Q: The target is a DUF2325 domain-containing protein from Myxococcota: MPPSKSAEPSTVLLLGGKGGLLRHYRDAVEEQGYKLRYFEKRLPSNQRRTLGKVALVVVMVNMMSHALLNQAREAADEGASVVYLKTASVSALRDALSRRA

The starting binder is an antibody Fv: VH: QVQLVQSGAEVKKPGSSVKVSCKASGGTSDNYVLSWVRQAPGQGLEWMGGIIPIIGTTNYAQKFQGRVTITADESTSTAYMELSSLRSEDTAVYYCARFDTDPNPPNPDNVWGQGTMVTVSS VL: QSVLTQPPSVSGAPGQRVTISCTGGNSNIGSGRPVHWYQQLPGAAPKLLIYGTRPARSGVPDRFSGSQSGTSASLAITGLQADDEADYYCQSLRPMSGIVFFGGGTQLTVL

The two are predicted to dock like this:
Amino acid sequence: MPPSKSAEPSTVLLLGGKGGLLRHYRDAVEEQGYKLRYFEKRLPSNQRRTLGKVALVVVMVNMMSHALLNQAREAADEGASVVYLKTASVSALRDALSRRA
Amino acid sequence: QVQLVQSGAEVKKPGSSVKVSCKASGGTSDNYVLSWVRQAPGQGLEWMGGIIPIIGTTNYAQKFQGRVTITADESTSTAYMELSSLRSEDTAVYYCARFDTDPNPPNPDNVWGQGTMVTVSS
Amino acid sequence: QSVLTQPPSVSGAPGQRVTISCTGGNSNIGSGRPVHWYQQLPGAAPKLLIYGTRPARSGVPDRFSGSQSGTSASLAITGLQADDEADYYCQSLRPMSGIVFFGGGTQLTVL
């Protein structure tokens, strides 16, 4: 769900993936009117408090640790939606986001 | 479209265990919880537990913790639920179901198996 | 374990409109988490009727609709027909843990 005109953009929380693609991940997320928060390997507890409103969690499972999933569960399971992707590609992320339009 | 086909009805004695299978065919999504839900005669739906196969996460309802084991075999597209220490109160129809985790999938489709009647009597 | 509250029964005459409520809390329905609706005919497995606020893929008559606000959801049935007589369940889930919540069910009677 895209953010309203007068509100802070909602956050897409992206987990796993390839850190070297961060700029491209951000571009894909911002094209849809969202803000990206990206964590490749861990989500420290002090960072959870800064996430804001998380509209969607995208989990790139081939680069995912069990610890990262556990750390993210509290932020996602209270109100966010989740999509699991088998690849770390920017095109898979873009496709997943566009299907929600 | 995914279809879920469950193993046949079972009659069990108290204290024994039952293992019900759920084989999936069709379907292309990886974004689901494979759940087991039971329904005693004349009663509502009772969630027992589920597994998210793509990440391997399994959770159980508190009532069944310690008695239920849910597993999935991706090579055969089959999930299993084993309930131990059976009592007469466990007599119910046991359903497997796929609940999509995507909030807005292209094809919204949560599907149920046909149900497996398990009767626990001496 | 029923953590979503539904009325145990509702009734209506043919052609009328009925609604079935589903009330939860922040941890199961919350803002933005879709609530799904199932119809269960006697002797049959439940069948998806409404996914969030969208009709199920299998083709659901337009007279069935879903809505959500805050920690509550509602199923509306207009143009009530005898064949609508069934049990209806609401459902939500936590997608990262796979924990599922059901309502207690509502028996719809067509008078």

How does it sit?

A: Heavy-chain Asn31, Ile52, Ile54 and Ile55 gather around the target's strand residue Tyr84. Heavy-chain Asp30 and Asp102 form salt bridges with target Lys86 and Arg100, while light-chain CDR-L3 lies against Val82 and the helix carrying Ala72, Arg73 and Asp77.

Numbering runs sequentially along each chain, and residues without a chain label are the target's. All structures and outcomes here are computed predictions, untested by experiment. Each round is compared with the reference, the best design so far.

Q: Round one combines heavy-chain Asp30Lys, at the Lys86 salt bridge, with light-chain Pro95Leu, where proline touches Val82 and its backbone hydrogen-bonds to Tyr84. What happens?

A: It scores far below the reference, and no reliable placement emerges. Lysine facing lysine could repel, and losing proline could loosen CDR-L3, but the effects cannot be separated.

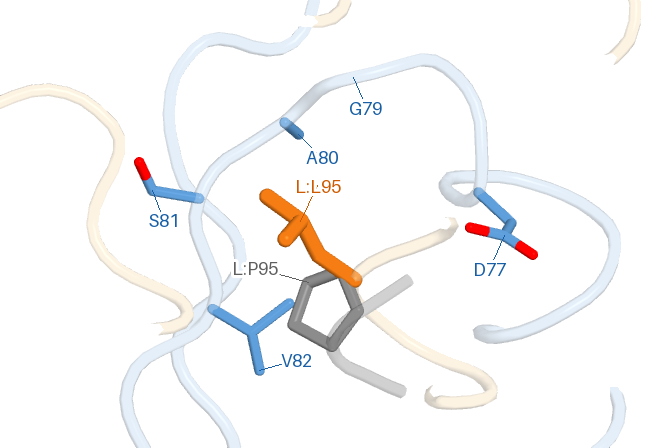
Light-chain Pro95Leu near Ser81 and Val82, with the old side chain gray, the new one orange and target residues blue. Dashes in these pictures mark polar contacts in a single prediction; the text counts only contacts that most of the models share.

Q: What about heavy-chain Ile54Phe with light-chain Asn26Arg? The CDR-H2 isoleucine contacts Val61, Tyr84 and Lys86; the asparagine grazes Glu78.

A: The score is about level. The ring additionally reaches Val59, Met60 and Leu85, while the arginine finds no partner. Losses elsewhere, including the Lys86 salt bridge from heavy-chain Asp30, may offset the extra packing.

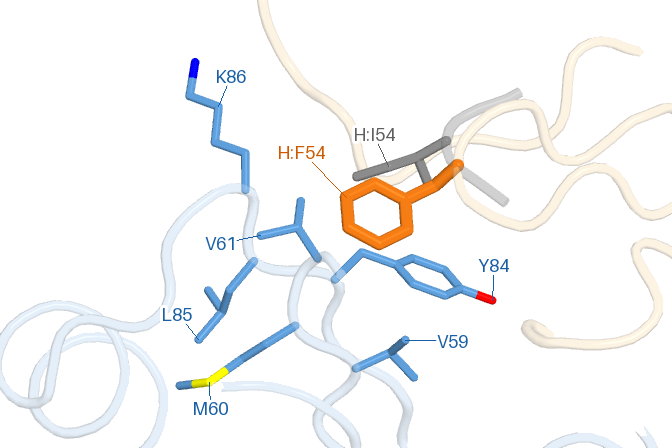
Heavy-chain Ile54Phe among Val59, Val61, Tyr84 and Leu85.

Q: And heavy-chain Asn31Lys/Asn110Ala? The first rests on Tyr84 and hydrogen-bonds to its backbone; the second has no lasting target contact.

A: The pair is expected to reduce affinity sharply. Lysine keeps both interactions and alanine stays clear, so contacts explain little. Positive charge near Lys86, or a changed CDR-H3 shape, might contribute.

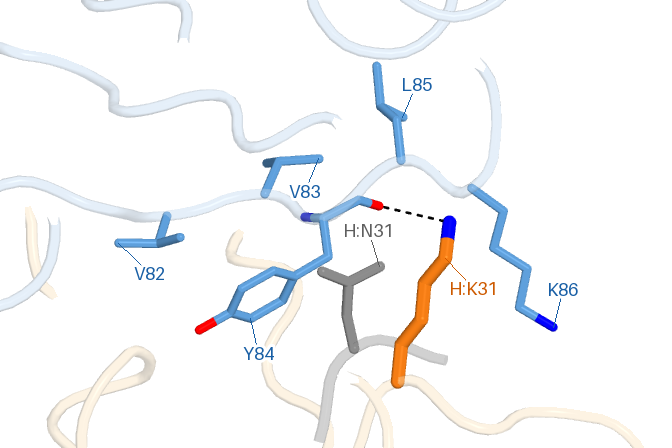
Heavy-chain Asn31Lys beside Tyr84 and Lys86.

Q: Heavy-chain Pro103Leu/Pro106Asp replaces CDR-H3 prolines touching Ser81 and Arg99, respectively. How does it fare?

A: Much like the reference. Leucine still meets Ser81, aspartate only brushes Arg99, and the loop gains hydrogen bonds to Val82's backbone. Neither proline seems essential.

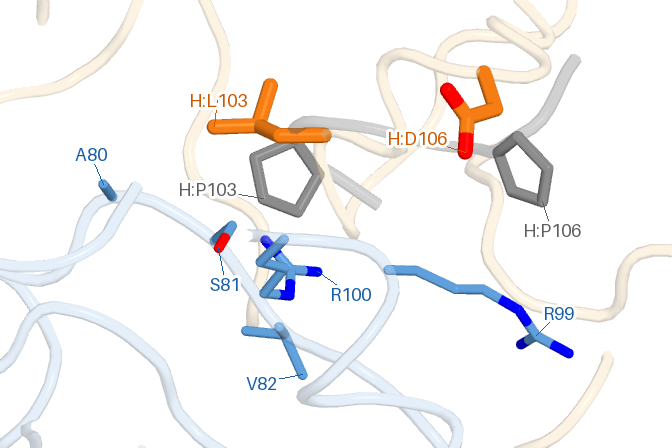
Heavy-chain Pro103Leu/Pro106Asp near Ser81 and Arg99.

Q: Next is heavy-chain Asn104Gln with light-chain Arg94Lys. The asparagine skims Arg99 and Arg100; the arginine lies against Asp77.

A: Predicted affinity is essentially unchanged. Glutamine skims Arg100 and lysine forms a salt bridge with Glu78. Both mutations preserve the original chemistry, which may explain the tie.

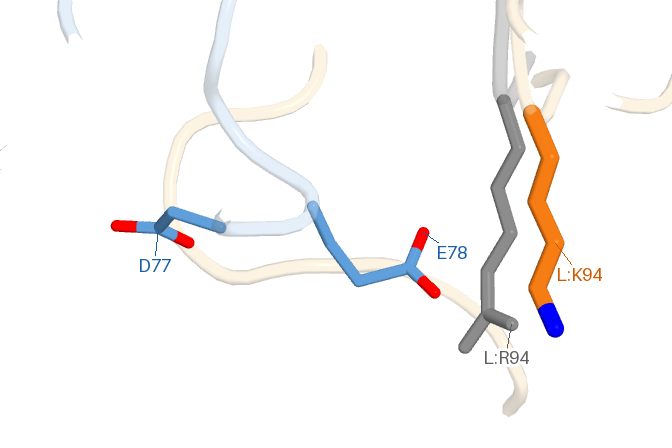
Light-chain Arg94Lys beside Asp77 and Glu78.

Q: Suppose light-chain Arg94Lys, by Asp77, joins heavy-chain Pro103Tyr/Pro106Lys, at the prolines touching Ser81 and Arg99?

A: This scores above the starting design and becomes the reference. The new heavy-chain residues make only glancing contacts, and light-chain Lys94 rests against Asp77. However, heavy-chain Thr101 now hydrogen-bonds to Val82's backbone and touches Tyr84. Removing prolines may let the loop pair with the strand, though similar bonds brought no gain in round four.

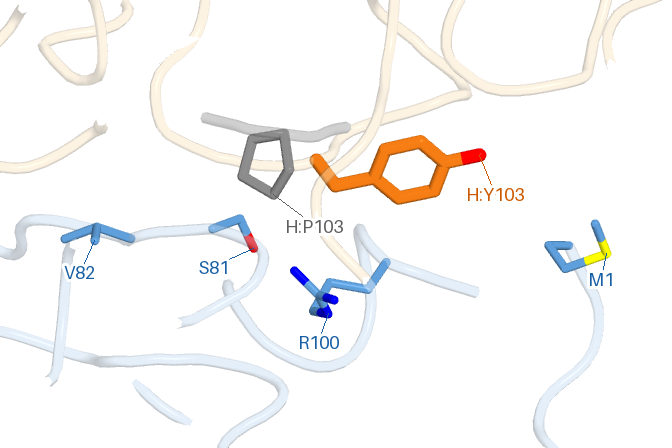
Heavy-chain Pro103Tyr near Met1, Ser81 and Arg100.

Q: Consider heavy-chain Asp102Ile with light-chain Pro34Val/Ser97Lys. The aspartate pairs with Val82's backbone and touches Val83, the proline grazes Ala80, and the serine hydrogen-bonds to Asp77.

A: These are expected to reduce affinity. Isoleucine contacts Leu56 and Val83 but drops the backbone pairing, valine is out of contact, and lysine meets Asp77 without hydrogen bonding. Added packing apparently fails to replace the polar links.

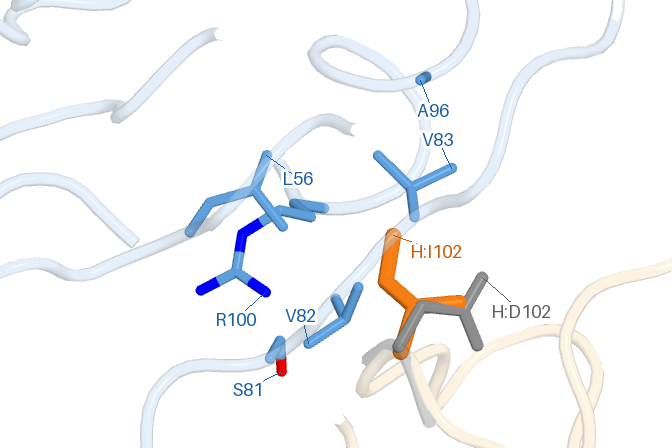
Heavy-chain Asp102Ile among Leu56, Val82, Val83 and Arg100.

Q: What of heavy-chain Asp102Ser/Lys106Ile with light-chain Ser97Asn? The aspartate and serine engage Val82 and Asp77 as before, and the lysine brushes Ala101.

A: The variant scores below the reference. The new serine keeps the Val82 pairing and bonds to Arg100, isoleucine grazes Arg99, and asparagine bonds to Arg73 instead of Asp77. Like the previous round, this removes an acid near Arg100 and weakens links to Asp77; either could matter.

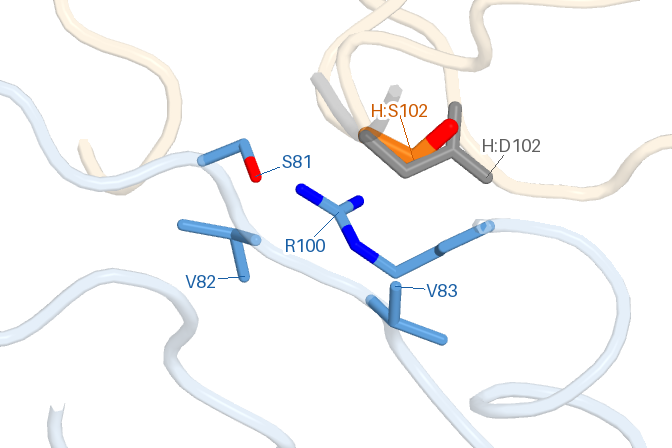
Heavy-chain Asp102Ser near Val82 and Arg100.

Q: Now heavy-chain Thr101Val/Tyr103Arg with light-chain Arg54Gly. Threonine bonds to Val82 and touches Tyr84, tyrosine skims Ser81 and its surroundings, and the light-chain arginine makes no regular contact.

A: It roughly ties. Valine keeps Tyr84 but loses the Val82 bonds, and glycine touches nothing. The new arginine hydrogen-bonds to Ser81, perhaps compensating.

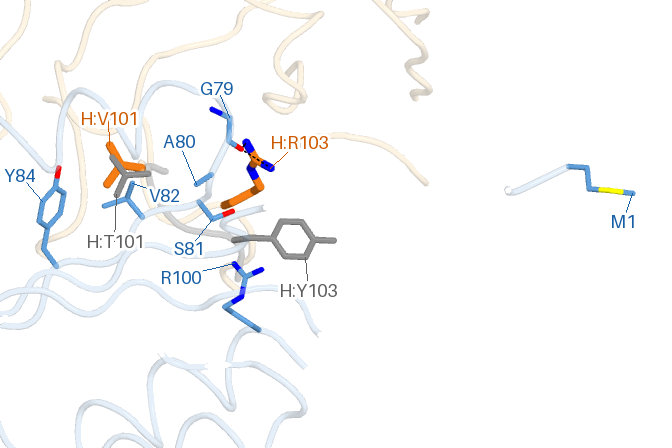
Heavy-chain Thr101Val/Tyr103Arg near Ser81, Val82 and Tyr84.

Q: What if that threonine changes through heavy-chain Thr101Ile, alongside light-chain Arg33Tyr/Met96Glu? The arginine bonds to Asp77's backbone; the methionine nestles among Leu69, Ala72, Arg73 and Ala76.

A: A large drop in affinity is predicted, and the pose shifts. Isoleucine retains only Tyr84, tyrosine loses contact, and glutamate touches Arg73 but approaches the negative Asp77. Putting charge on a largely hydrophobic patch is a plausible cause, though not isolated.

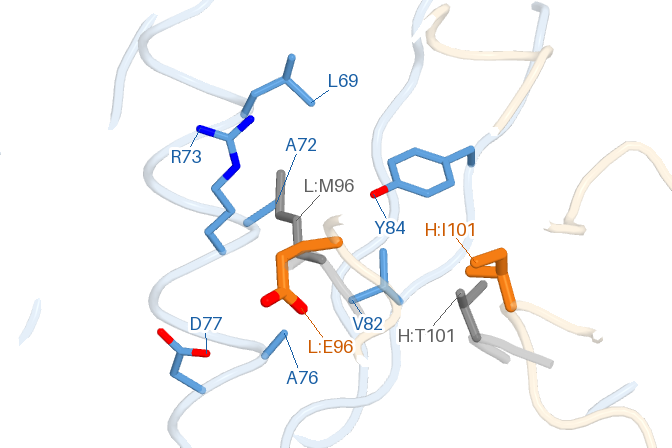
Light-chain Met96Glu and heavy-chain Thr101Ile with Arg73, Asp77 and Tyr84.

Q: How about heavy-chain Ile54Tyr/Ile55Tyr? Both isoleucines contact Tyr84, the first also Val61 and Lys86, the second Leu69.

A: That scores far below the reference. The first tyrosine keeps only Tyr84, while the second retains both partners. Phenylalanine was tolerated at heavy-chain position 54, so the hydroxyl or two adjacent rings may be the difficulty.

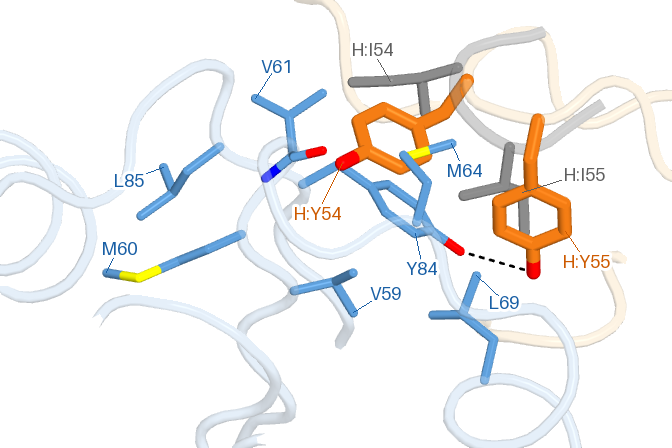
Heavy-chain Ile54Tyr/Ile55Tyr around Val61, Leu69 and Tyr84.

Q: Take heavy-chain Pro105Val with light-chain Arg57His. The proline lies against Arg100, and the arginine is away from the target.

A: Together they are expected to enhance affinity, and both enter the reference. Valine contacts Arg99, while histidine remains apart. Heavy-chain Thr101 gains packing with Val82, and heavy-chain Asp102 trades its Val82 pairing for Ser81 and Arg100 contacts, suggesting that the loop settles better.

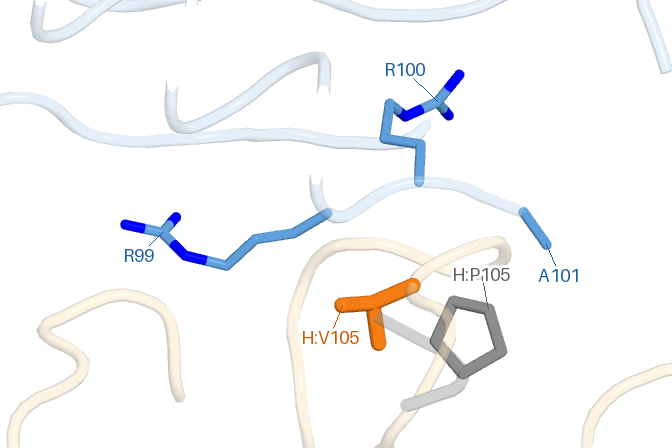
Heavy-chain Pro105Val beside Arg99, Arg100 and Ala101.

Q: What follows from heavy-chain Asp30Gln with light-chain Pro95Lys, at the Lys86 salt bridge and the proline against Val82?

A: The score falls below the reference. Glutamine touches Lys86 without a salt bridge, and lysine bonds to the backbones of Asp77, Glu78 and Ala80, losing the Tyr84 bond. As in round one, at least one original residue seems valuable.

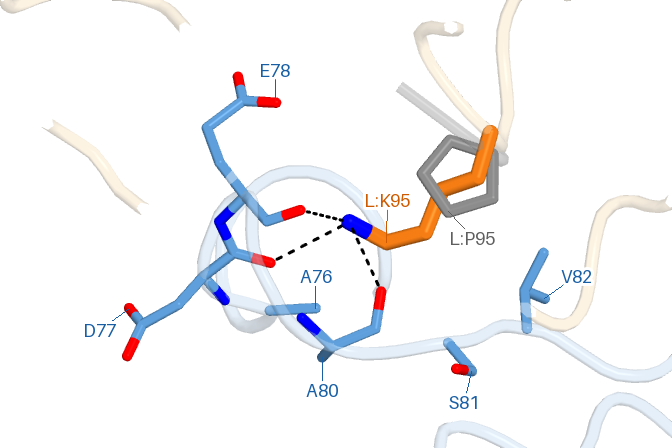
Light-chain Pro95Lys near Asp77, Glu78, Ala80 and Val82.

Q: And heavy-chain Asn104Gln with light-chain Ser97Asp? The asparagine now pairs with Ala101's backbone, while the serine has no stable contact.

A: This scores above the reference and replaces it. Glutamine keeps the pairing and adds contact with Arg100. Aspartate forms a salt bridge with Arg73, despite nearby Asp77. Since glutamine featured in an earlier tie, the bridge may matter more, although the loop has since changed.

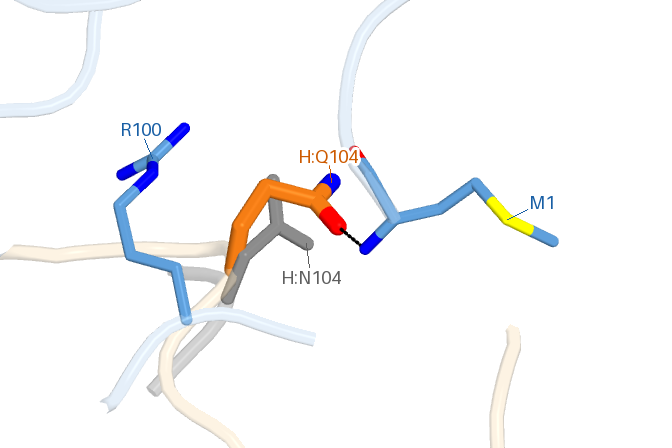
Heavy-chain Asn104Gln near Met1 and Arg100.

Q: What does heavy-chain Asn31Val/Tyr103Asp do? Asparagine touches Val83 and bonds to Tyr84's backbone; tyrosine covers Ala80 and Ser81.

A: It is expected to reduce affinity greatly. Valine touches Tyr84 but cannot supply a side-chain hydrogen bond. Aspartate bonds to Ser81 but loses the packing, and heavy-chain Thr101 loses its backbone pairing with Val82. The grip on the strand probably suffers.

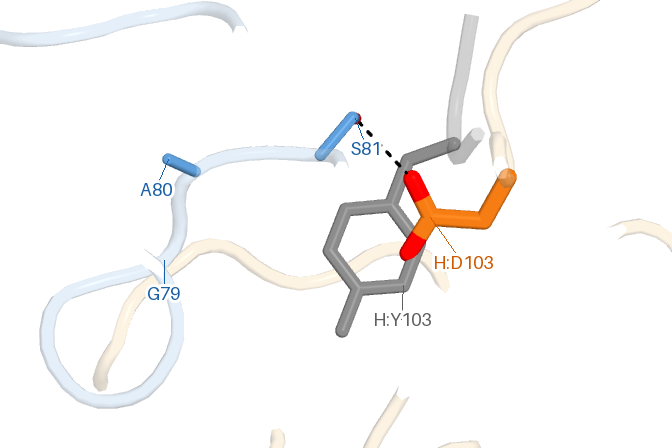
Heavy-chain Tyr103Asp beside Gly79, Ala80 and Ser81.

Q: And heavy-chain Asn31Phe/Thr101Phe, replacing residues that hydrogen-bond to the Tyr84 and Val82 backbones?

A: It scores far below the reference, with no dependable pose. Two bulky rings may crowd the strand while removing polar partners for its backbone.

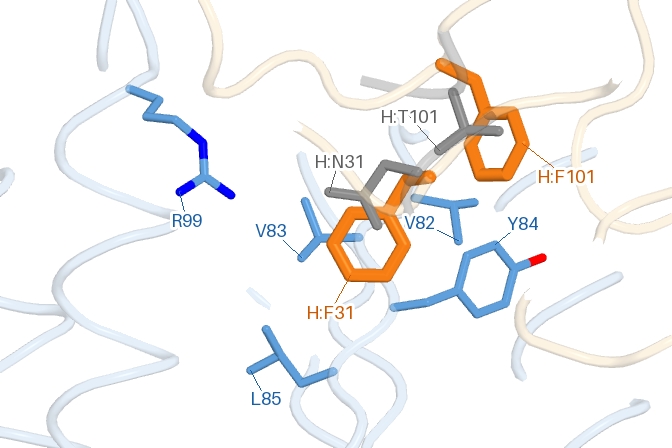
Heavy-chain Asn31Phe/Thr101Phe laid onto the earlier design's pose, near Val82 and Tyr84.

Q: Then heavy-chain Ile55Glu/Tyr103Met, where isoleucine touches Tyr84 and tyrosine covers Ala80 and Ser81?

A: The score hardly moves. Glutamate adds a salt bridge with Arg73 and a hydrogen bond to Tyr84; methionine keeps just the backbone bond to Ser81. Lost CDR-H3 contacts with Arg99 and Arg100 may cancel the gains.

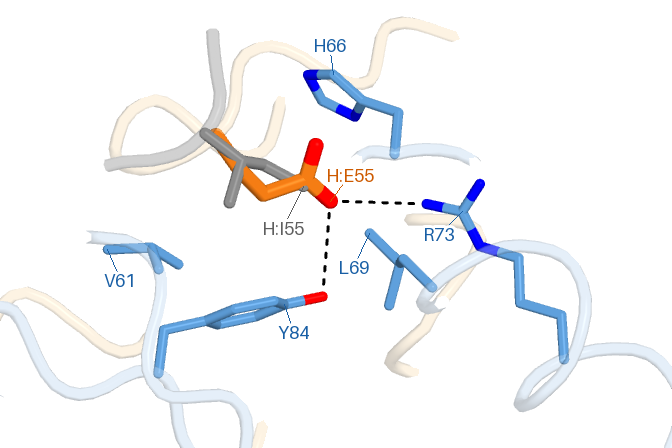
Heavy-chain Ile55Glu near Leu69, Arg73 and Tyr84.

Q: What about heavy-chain Gln104Ser with light-chain Pro34Arg/Arg54Tyr? Glutamine engages Arg100 and Ala101, proline grazes Gly79, and arginine has no target partner.

A: The combination is expected to reduce affinity. None of the new residues holds a contact, and heavy-chain Val105 leaves Arg99. A looser hold on the target's tail is one likely cause.

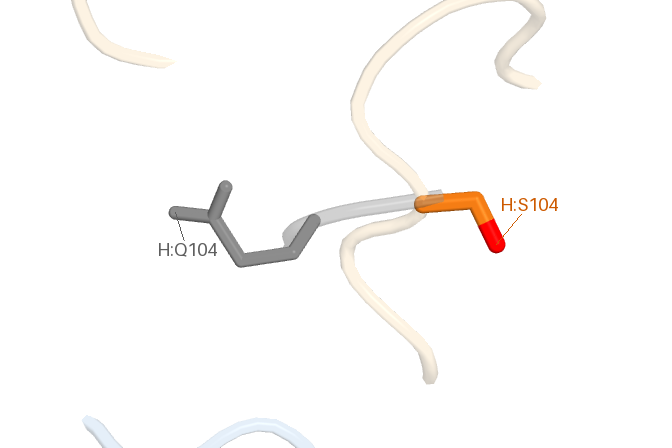
Heavy-chain Gln104Ser, with the old binder laid onto the new pose and no target residue close enough to draw.

Q: Which design is best overall?

A: The round-fourteen design, which scores far above the start and has a confidently predicted interface. It carries heavy-chain Pro103Tyr/Asn104Gln/Pro105Val/Pro106Lys and light-chain Arg57His/Arg94Lys/Ser97Asp: VH: QVQLVQSGAEVKKPGSSVKVSCKASGGTSDNYVLSWVRQAPGQGLEWMGGIIPIIGTTNYAQKFQGRVTITADESTSTAYMELSSLRSEDTAVYYCARFDTDYQVKNPDNVWGQGTMVTVSS VL: QSVLTQPPSVSGAPGQRVTISCTGGNSNIGSGRPVHWYQQLPGAAPKLLIYGTRPAHSGVPDRFSGSQSGTSASLAITGLQADDEADYYCQSLKPMDGIVFFGGGTQLTVL

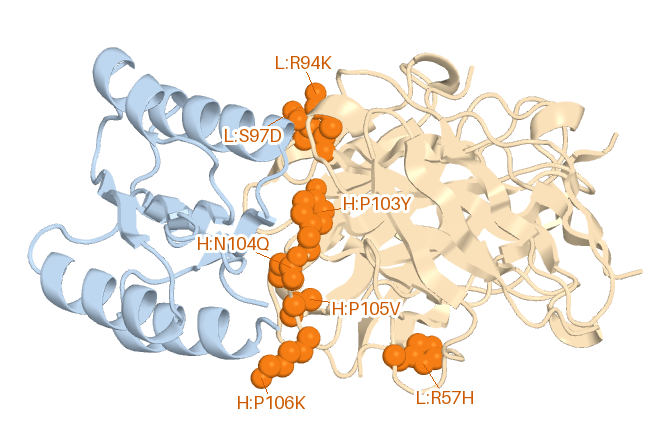
The final complex, with the target pale blue, the binder pale orange and side chains that differ from the start as orange spheres.

Q: What does this target want from a binder?

A: The predictions favor compact polar partners for the Val82–Tyr84 backbone, notably heavy-chain Asn31 and Thr101, although valine was tolerated at the latter. Hydrophobic packing comes from heavy-chain Ile52 and Ile54 around Tyr84, light-chain Pro95 against Val82, and light-chain Met96 on the helix. Acids face the basic residues: heavy-chain Asp30 and Glu74 at Lys86, heavy-chain Asp102 at Arg100, and light-chain Asp97 at Arg73. Heavy-chain positions 103 to 106 fare best without prolines, stretching from Ser81 to the target's tail.

The predictions argue against replacing heavy-chain Asn31, placing positive charge near Lys86, charging light-chain position 96, or crowding the strand with paired aromatic rings. Because mutations came in groups, these individual preferences remain inferences.